Designing a nanobody against a bacterial DUF86 domain-containing protein

The most distinctive residue at this site is a glutamate on one of the target's helices, with much of the starting nanobody's CDR2 loop gathered around it. The target is a bacterial DUF86 domain-containing protein, possibly just one domain of it. All structures and outcomes here come from computation, and none from experiment.

Target sequence: MPDKDVILSKISRIQRCLRRIKEITNLNPENLDDLLIQDAFILNLQRAVQASIDIAVHIVASEALGLPTSLKDNFRLLFENNIIDENTFKKMQKMAGFRNIAVHDYQSLNIGILKSILTKNLKDLEDFYTIIVHKYDLTSNNI

Starting nanobody: QVQLQESGGGLVQPGGSLRLSCAASGTLESIDLVGWYRQAPGKERELVASISWLGATYYAESVEGRFTISRDNVKNTLYLQMNSLKPEDTAMYYCRDVYRPSWGQGTQVTVSS

Numbering runs sequentially along each chain, with no antibody scheme applied. That glutamate is the target's Glu126, and it accepts hydrogen bonds from the binder's Ser52 and the backbone of Leu54. Nearby, CDR1 engages the target's Arg19, while the binder's Leu47, Ser50, Tyr58 and Val98 surround the target's His134. Every swap below is in the binder, and each candidate is built from and compared with the best design so far.

The first candidate, with leucine in place of Trp53 in CDR2, outperforms the starting design in silico. Tryptophan lies against the target's Leu18, Arg19 and Lys22. Leucine gives up Leu18, keeps the other two and adds a backbone hydrogen bond to Glu126, so the smaller side chain may let the loop settle closer to the glutamate. This becomes the best design so far.

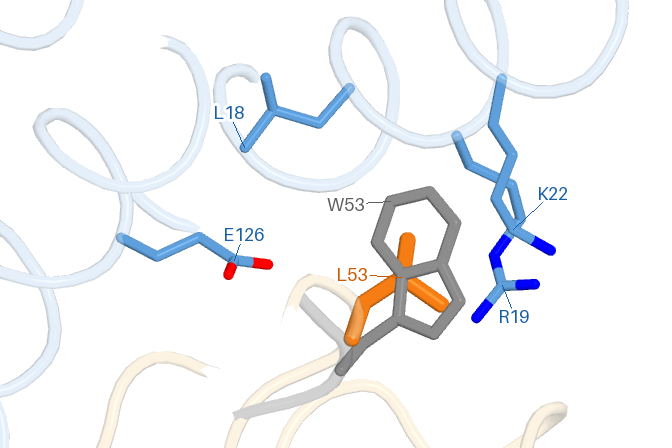
Leucine in place of Trp53 near the target's Leu18, Arg19, Lys22 and Glu126, with the old side chain gray, the new one orange and target residues blue. Only one of the repeated predictions is pictured each time, with dashes for its possible hydrogen bonds; the text counts only contacts that most of the models share.

Combining asparagine in place of Ile31, tyrosine in place of Gly55, glutamine in place of Arg96 and arginine in place of Ser102 is predicted to impair binding severely. Positions 31, 96 and 102 have little or no target contact before or after. Gly55's backbone hydrogen bond to the target's Glu126 disappears, and tyrosine only grazes that residue and Lys123. That loss may contribute, but no swap can be singled out.

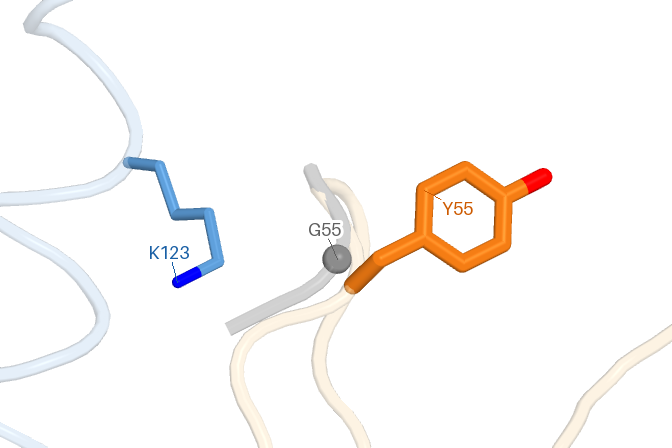
Tyrosine in place of Gly55, beside the target's Lys123.

The next candidate has aspartate in place of both Ser52 and Gly55, glutamine in place of Tyr58 and phenylalanine in place of Tyr99, and it underperforms badly in silico. It cannot be placed reliably on the target, so its contacts are unknown. Ser52 and Gly55 both hydrogen-bond to the target's Glu126, and putting negative charges there plausibly causes repulsion.

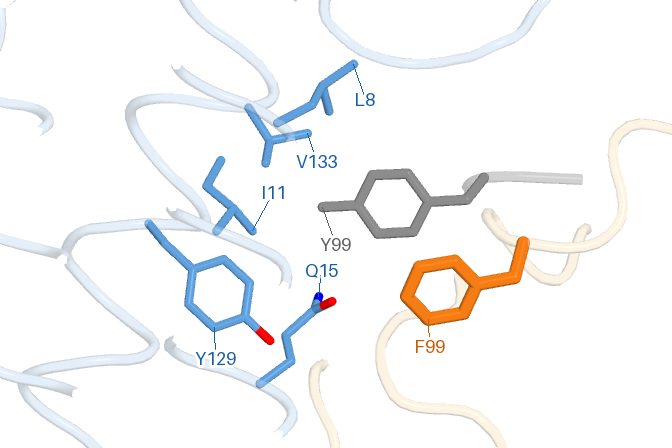
Phenylalanine in place of Tyr99, overlaid on the earlier pose near the target's Leu8, Gln15 and Val133.

With valine in place of Ser52 and methionine in place of Tyr99, predicted binding is much weaker. Methionine keeps tyrosine's contact with the target's Leu8 and adds Ile11 and Gln15. Valine still touches Glu126 but has no hydroxyl to bond with it, and the binder's Leu54 and Ala56 lose contacts too. I suspect the missing hydroxyl, though this pair does not isolate it.

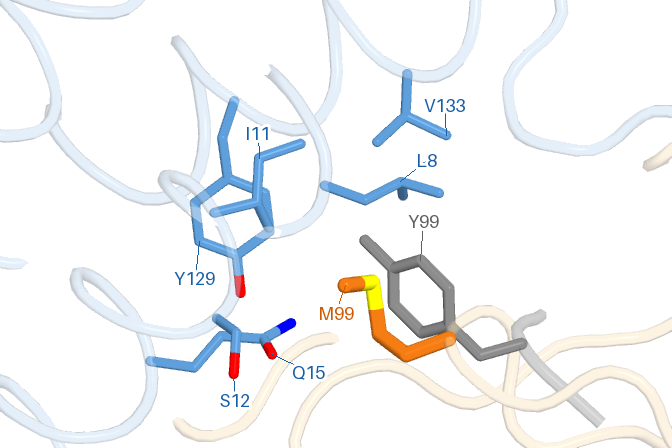
Methionine in place of Tyr99, near the target's Leu8, Ile11 and Gln15.

Aspartate in place of Gly55 plus glutamine in place of Tyr58 also underperforms by a wide margin in silico. No dependable complex emerges, even with Ser52 intact. Tyr58 normally spreads its ring across the target's Thr130, Ile131 and His134, a surface that a slim, polar glutamine would probably cover poorly. The acid near Glu126 could equally be responsible.

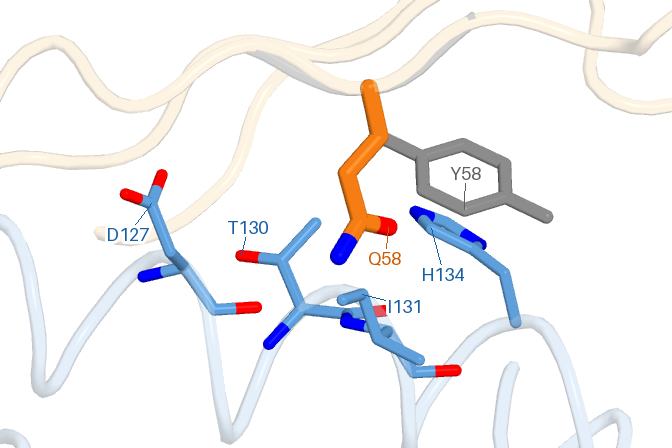
Glutamine in place of Tyr58, overlaid on the earlier pose by the target's Thr130, Ile131 and His134.

Another candidate carries phenylalanine in place of both Leu33 and Tyr99, glutamine in place of Tyr58 and lysine in place of Arg100. It is predicted to impair binding heavily, and its position on the target is uncertain. Beforehand, Leu33 touches the target's Val133, Tyr99 touches Leu8, and Arg100 has no stable partner. Gln58 recurs in these poorly placed candidates, which makes it a suspect, although it never appears alone.

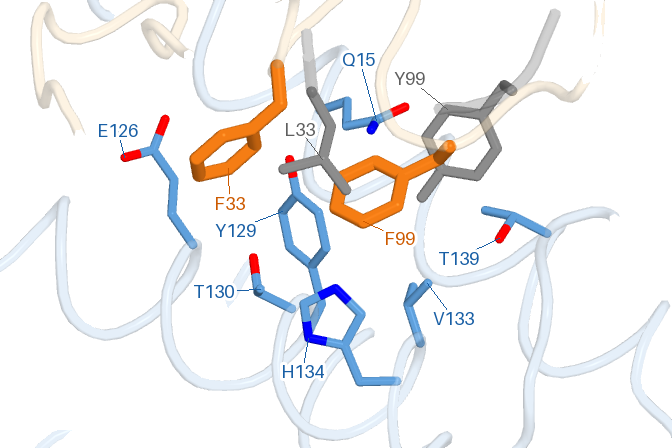
Phenylalanine in place of Tyr99 and of Leu33, near the target's Gln15, Tyr129, Thr130 and Val133.

Phenylalanine in place of Leu53, together with aspartate in place of Pro101, underperforms sharply in silico. There is no trustworthy pose to inspect. Leu53 sits against the target's Arg19 and Lys22, whereas Pro101 only brushes the end of the target chain. The old contacts do not explain the drop, though removing a proline could loosen CDR3.

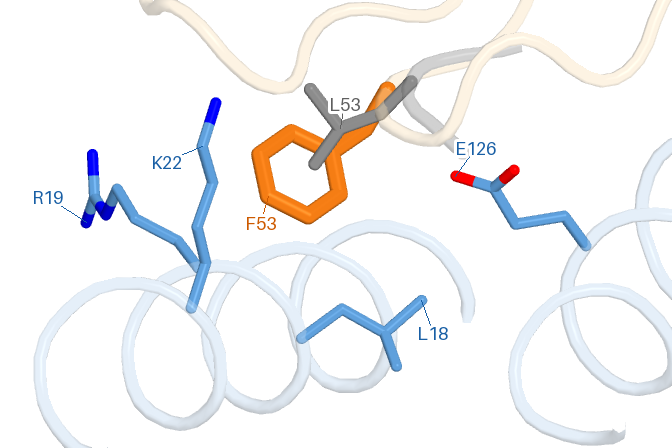
Phenylalanine in place of Leu53, by the target's Leu18, Arg19, Lys22 and Glu126.

Valine in place of Ser52, this time alone, is predicted to impair binding greatly. The nanobody no longer settles into a credible position, so this one swap is enough to do the damage. Serine donates a hydrogen bond to the target's Glu126, and the likely explanation is that valine crowds the carboxylate with a branched hydrocarbon while offering no such bond.

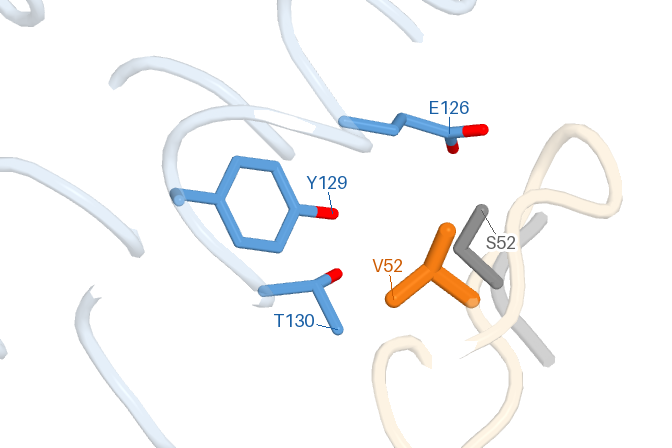
Valine in place of Ser52, near the target's Glu126, Tyr129 and Thr130.

Putting lysine in place of Gly55 and arginine in place of Tyr58 gives a candidate that underperforms markedly in silico. Its binding mode is unresolved. Positive charges might seem suited to the target's Glu126 and Asp127, but Lys123 is also close, and arginine may be a poor substitute for a ring lying across Thr130, Ile131 and His134.

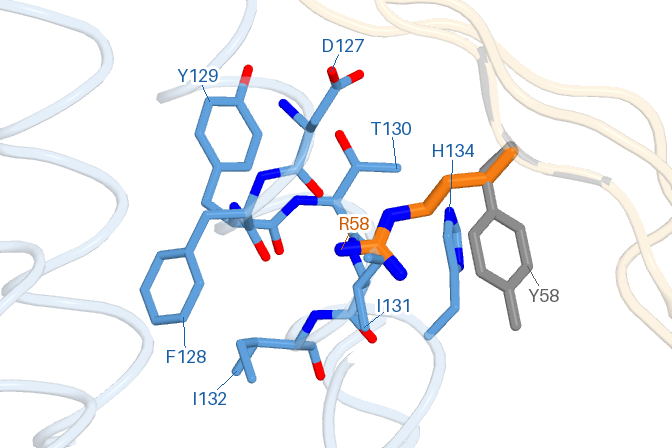
Arginine in place of Tyr58, overlaid on the earlier pose near the target's Asp127, Thr130, Ile131 and His134.

A large loss of predicted binding follows from lysine in place of Leu54 with isoleucine in place of Pro101. Again the complex is too uncertain to read. Leu54 nestles against the target's Leu18 and Leu122, so lysine would bring a charge into a greasy patch flanked by the target's own Lys22 and Lys123. Losing the proline may also matter.

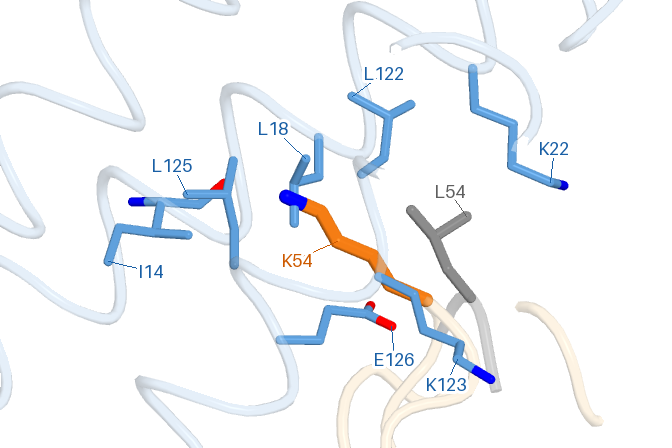
Lysine in place of Leu54, overlaid on the earlier pose among the target's Leu18, Lys22, Leu122 and Lys123.

The candidate with asparagine in place of Ala56 and leucine in place of Val98 underperforms substantially in silico. Asparagine gains hydrogen bonds to the target's Asp127 and the backbone of Lys123, while leucine keeps Thr139 but leaves His134. Elsewhere, the binder's Ser50 loses its bond to His134 and Leu53 its bond to Glu126. The new polar contacts apparently fail to make up for the ones displaced.

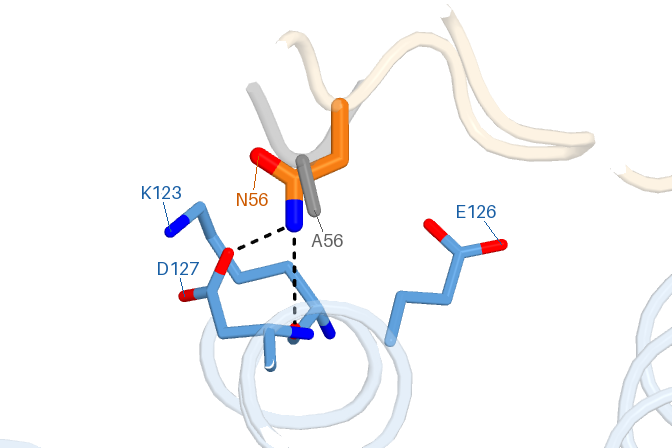
Asparagine in place of Ala56, beside the target's Lys123, Glu126 and Asp127.

Valine in place of Ile31, paired with phenylalanine in place of Leu54, is predicted to impair binding considerably. Position 31 stays peripheral. The ring at 54 keeps leucine's contacts and also reaches the target's Lys22, Leu27 and Lys123. However, the binder's Leu47 and Ser50 disengage from His134, although Tyr58 gains a hydrogen bond to it. The extra bulk may shift the whole nanobody.

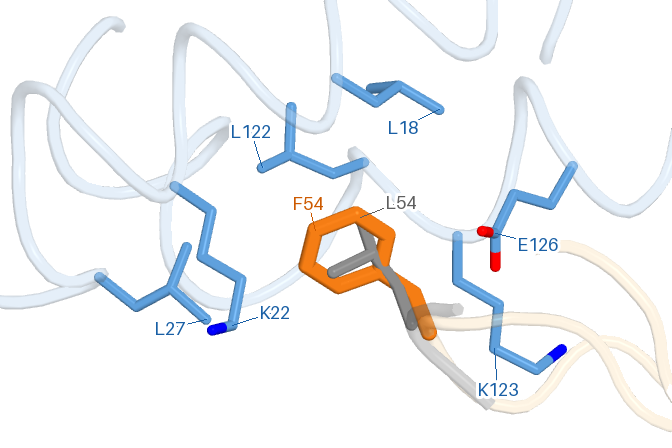
Phenylalanine in place of Leu54, among the target's Leu18, Lys22, Leu27 and Leu122.

Aspartate in place of Glu29 in CDR1 underperforms strongly in silico. Both acids form a salt bridge with the target's Lys22 and a backbone hydrogen bond to Arg19, so the local contacts offer no explanation. Farther away, the binder's Leu47 and Ser50 again let go of His134. Perhaps the shorter side chain tugs the binder out of position to reach the lysine.

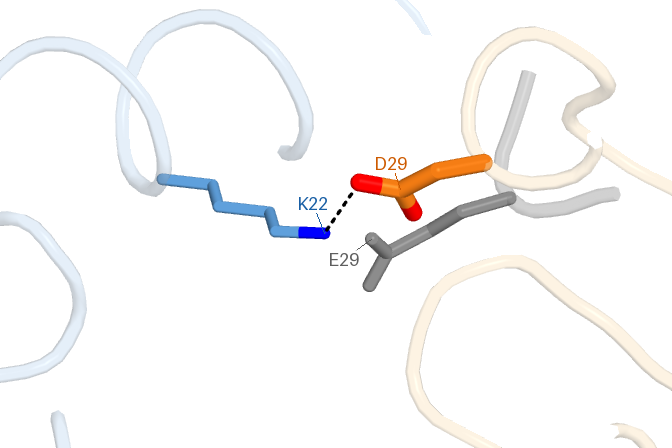
Aspartate in place of Glu29, next to the target's Lys22.

Phenylalanine in place of Leu33 with leucine in place of Val98 is predicted to improve binding. Position 33 moves from the target's Val133 to Tyr129 and Thr130. Position 98 trades His134 and Thr139 for the hydrophobic Leu8 and Val133, and its backbone pairs with Ser140. The binder's Ser52 now bonds to Tyr129 instead of Glu126, and Tyr58 replaces Ser50 as the hydrogen-bond partner of His134. Better hydrophobic coverage may pay for this rearrangement, and both swaps are carried forward.

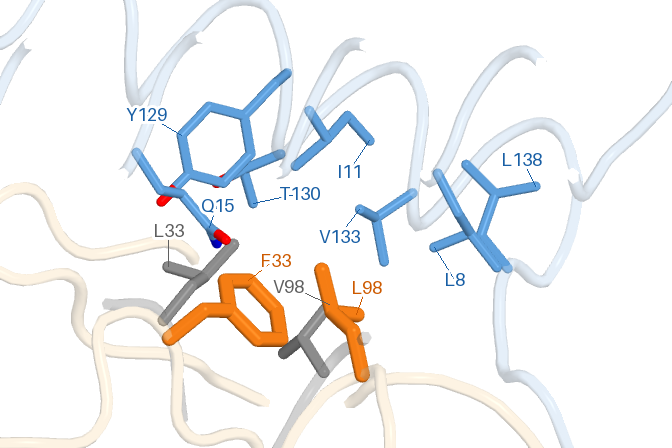
Leucine in place of Val98 and phenylalanine in place of Leu33, with the old binder overlaid on the new pose, near the target's Leu8, Tyr129, Thr130 and Val133.

The next candidate restores leucine in place of Phe33 and valine in place of Leu98, and adds phenylalanine in place of both Gly55 and Tyr99. It outperforms the best design so far in silico. Leu33 makes only faint contact, as does position 55 before and after, and Val98 returns to the target's His134 and Thr139. Phe99 gives up tyrosine's hydrogen bonds to Ser12, Gln15 and Ser140, and lies against Leu8, Val133 and Thr139, a largely nonpolar patch that should suit a plain ring. The binder's Ser50 and Ser52 regain their bonds to His134 and Glu126. All four swaps are kept, and they share the credit.

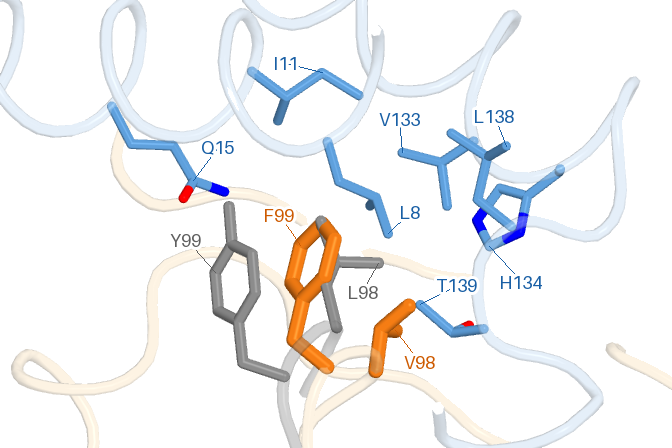
Phenylalanine in place of Tyr99 and valine in place of Leu98, near the target's Leu8, Val133, His134 and Thr139.

Proline in place of Glu29 alongside glutamine in place of Ser30 is predicted to impair binding a great deal. Proline keeps the backbone hydrogen bond to the target's Arg19 but cannot form the salt bridge with Lys22. Gln30 loses serine's backbone bond to Arg19, and the binder's Leu53 loses its bond to Glu126. A disturbance in CDR1 seems to spread to CDR2.

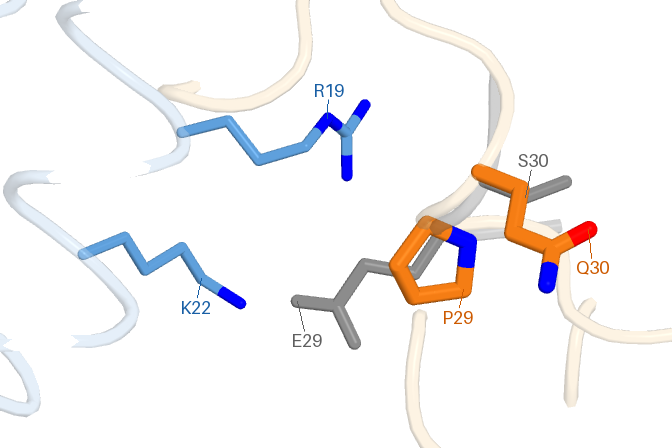
Proline in place of Glu29 and glutamine in place of Ser30, by the target's Arg19 and Lys22.

With phenylalanine in place of Leu53 and glycine in place of Phe55, predicted binding is essentially unchanged, and the swaps are not kept. Phe53 reproduces leucine's contacts with the target's Arg19, Lys22 and Glu126, and position 55 stays marginal. This suggests that the ring at 55 is dispensable and that Phe99 is the more useful addition. It also points to Asp101 as the problem in the earlier Phe53 candidate, though the backgrounds differ.

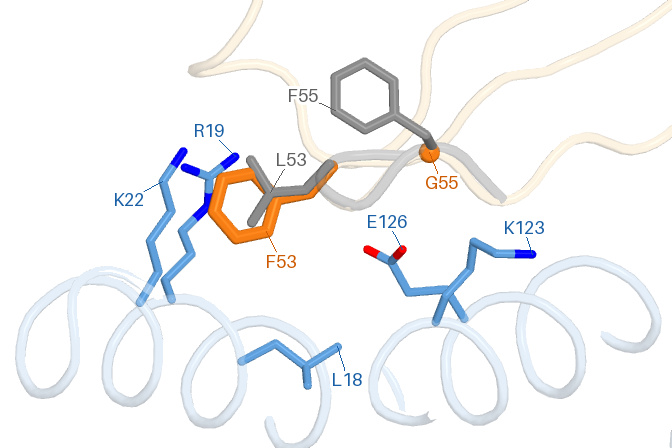
Phenylalanine in place of Leu53 and glycine in place of Phe55, near the target's Arg19, Lys22, Lys123 and Glu126.

The best design overall has leucine in place of Trp53 and phenylalanine in place of both Gly55 and Tyr99. It far outperforms the starting nanobody in silico, and its interface is predicted with confidence.

Final nanobody: QVQLQESGGGLVQPGGSLRLSCAASGTLESIDLVGWYRQAPGKERELVASISLLFATYYAESVEGRFTISRDNVKNTLYLQMNSLKPEDTAMYYCRDVFRPSWGQGTQVTVSS

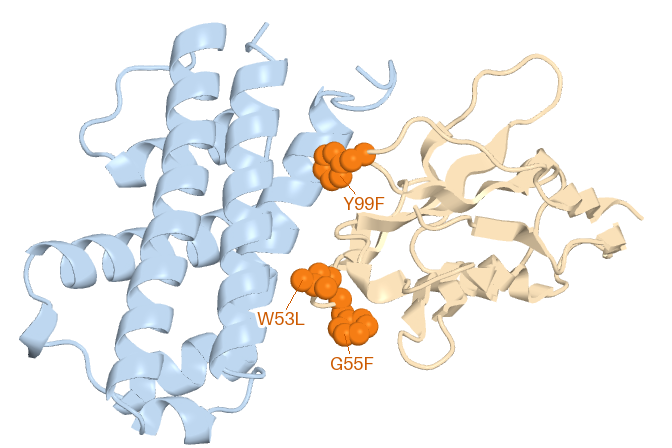
The final complex, with the target pale blue, the binder pale orange and the side chains that differ from the start as orange spheres.

For this target, the predictions favor a CDR2 fitted closely around Glu126. That means a small hydrogen-bond donor at binder position 52, leucine or phenylalanine at 53, leucine at 54 against the target's Leu18 and Leu122, and a small residue at 56. Position 55 accommodates glycine or phenylalanine. In CDR1, they favor Glu29 and Asp32 for salt bridges to the target's Lys22 and Arg19, with Ser30 retained. The target's His134 is best served by the binder's Leu47, Ser50, Val98 and an aromatic Tyr58, while Phe99 covers the nonpolar patch at the target's Leu8 and Val133.

The clearest things to avoid are valine at 52 and aspartate at 29, each strongly unfavorable alone in the predictions. Charges at 54 or 55, extra bulk at 54, and replacing Tyr58 or Pro101 also look risky, although that evidence comes only from combined swaps.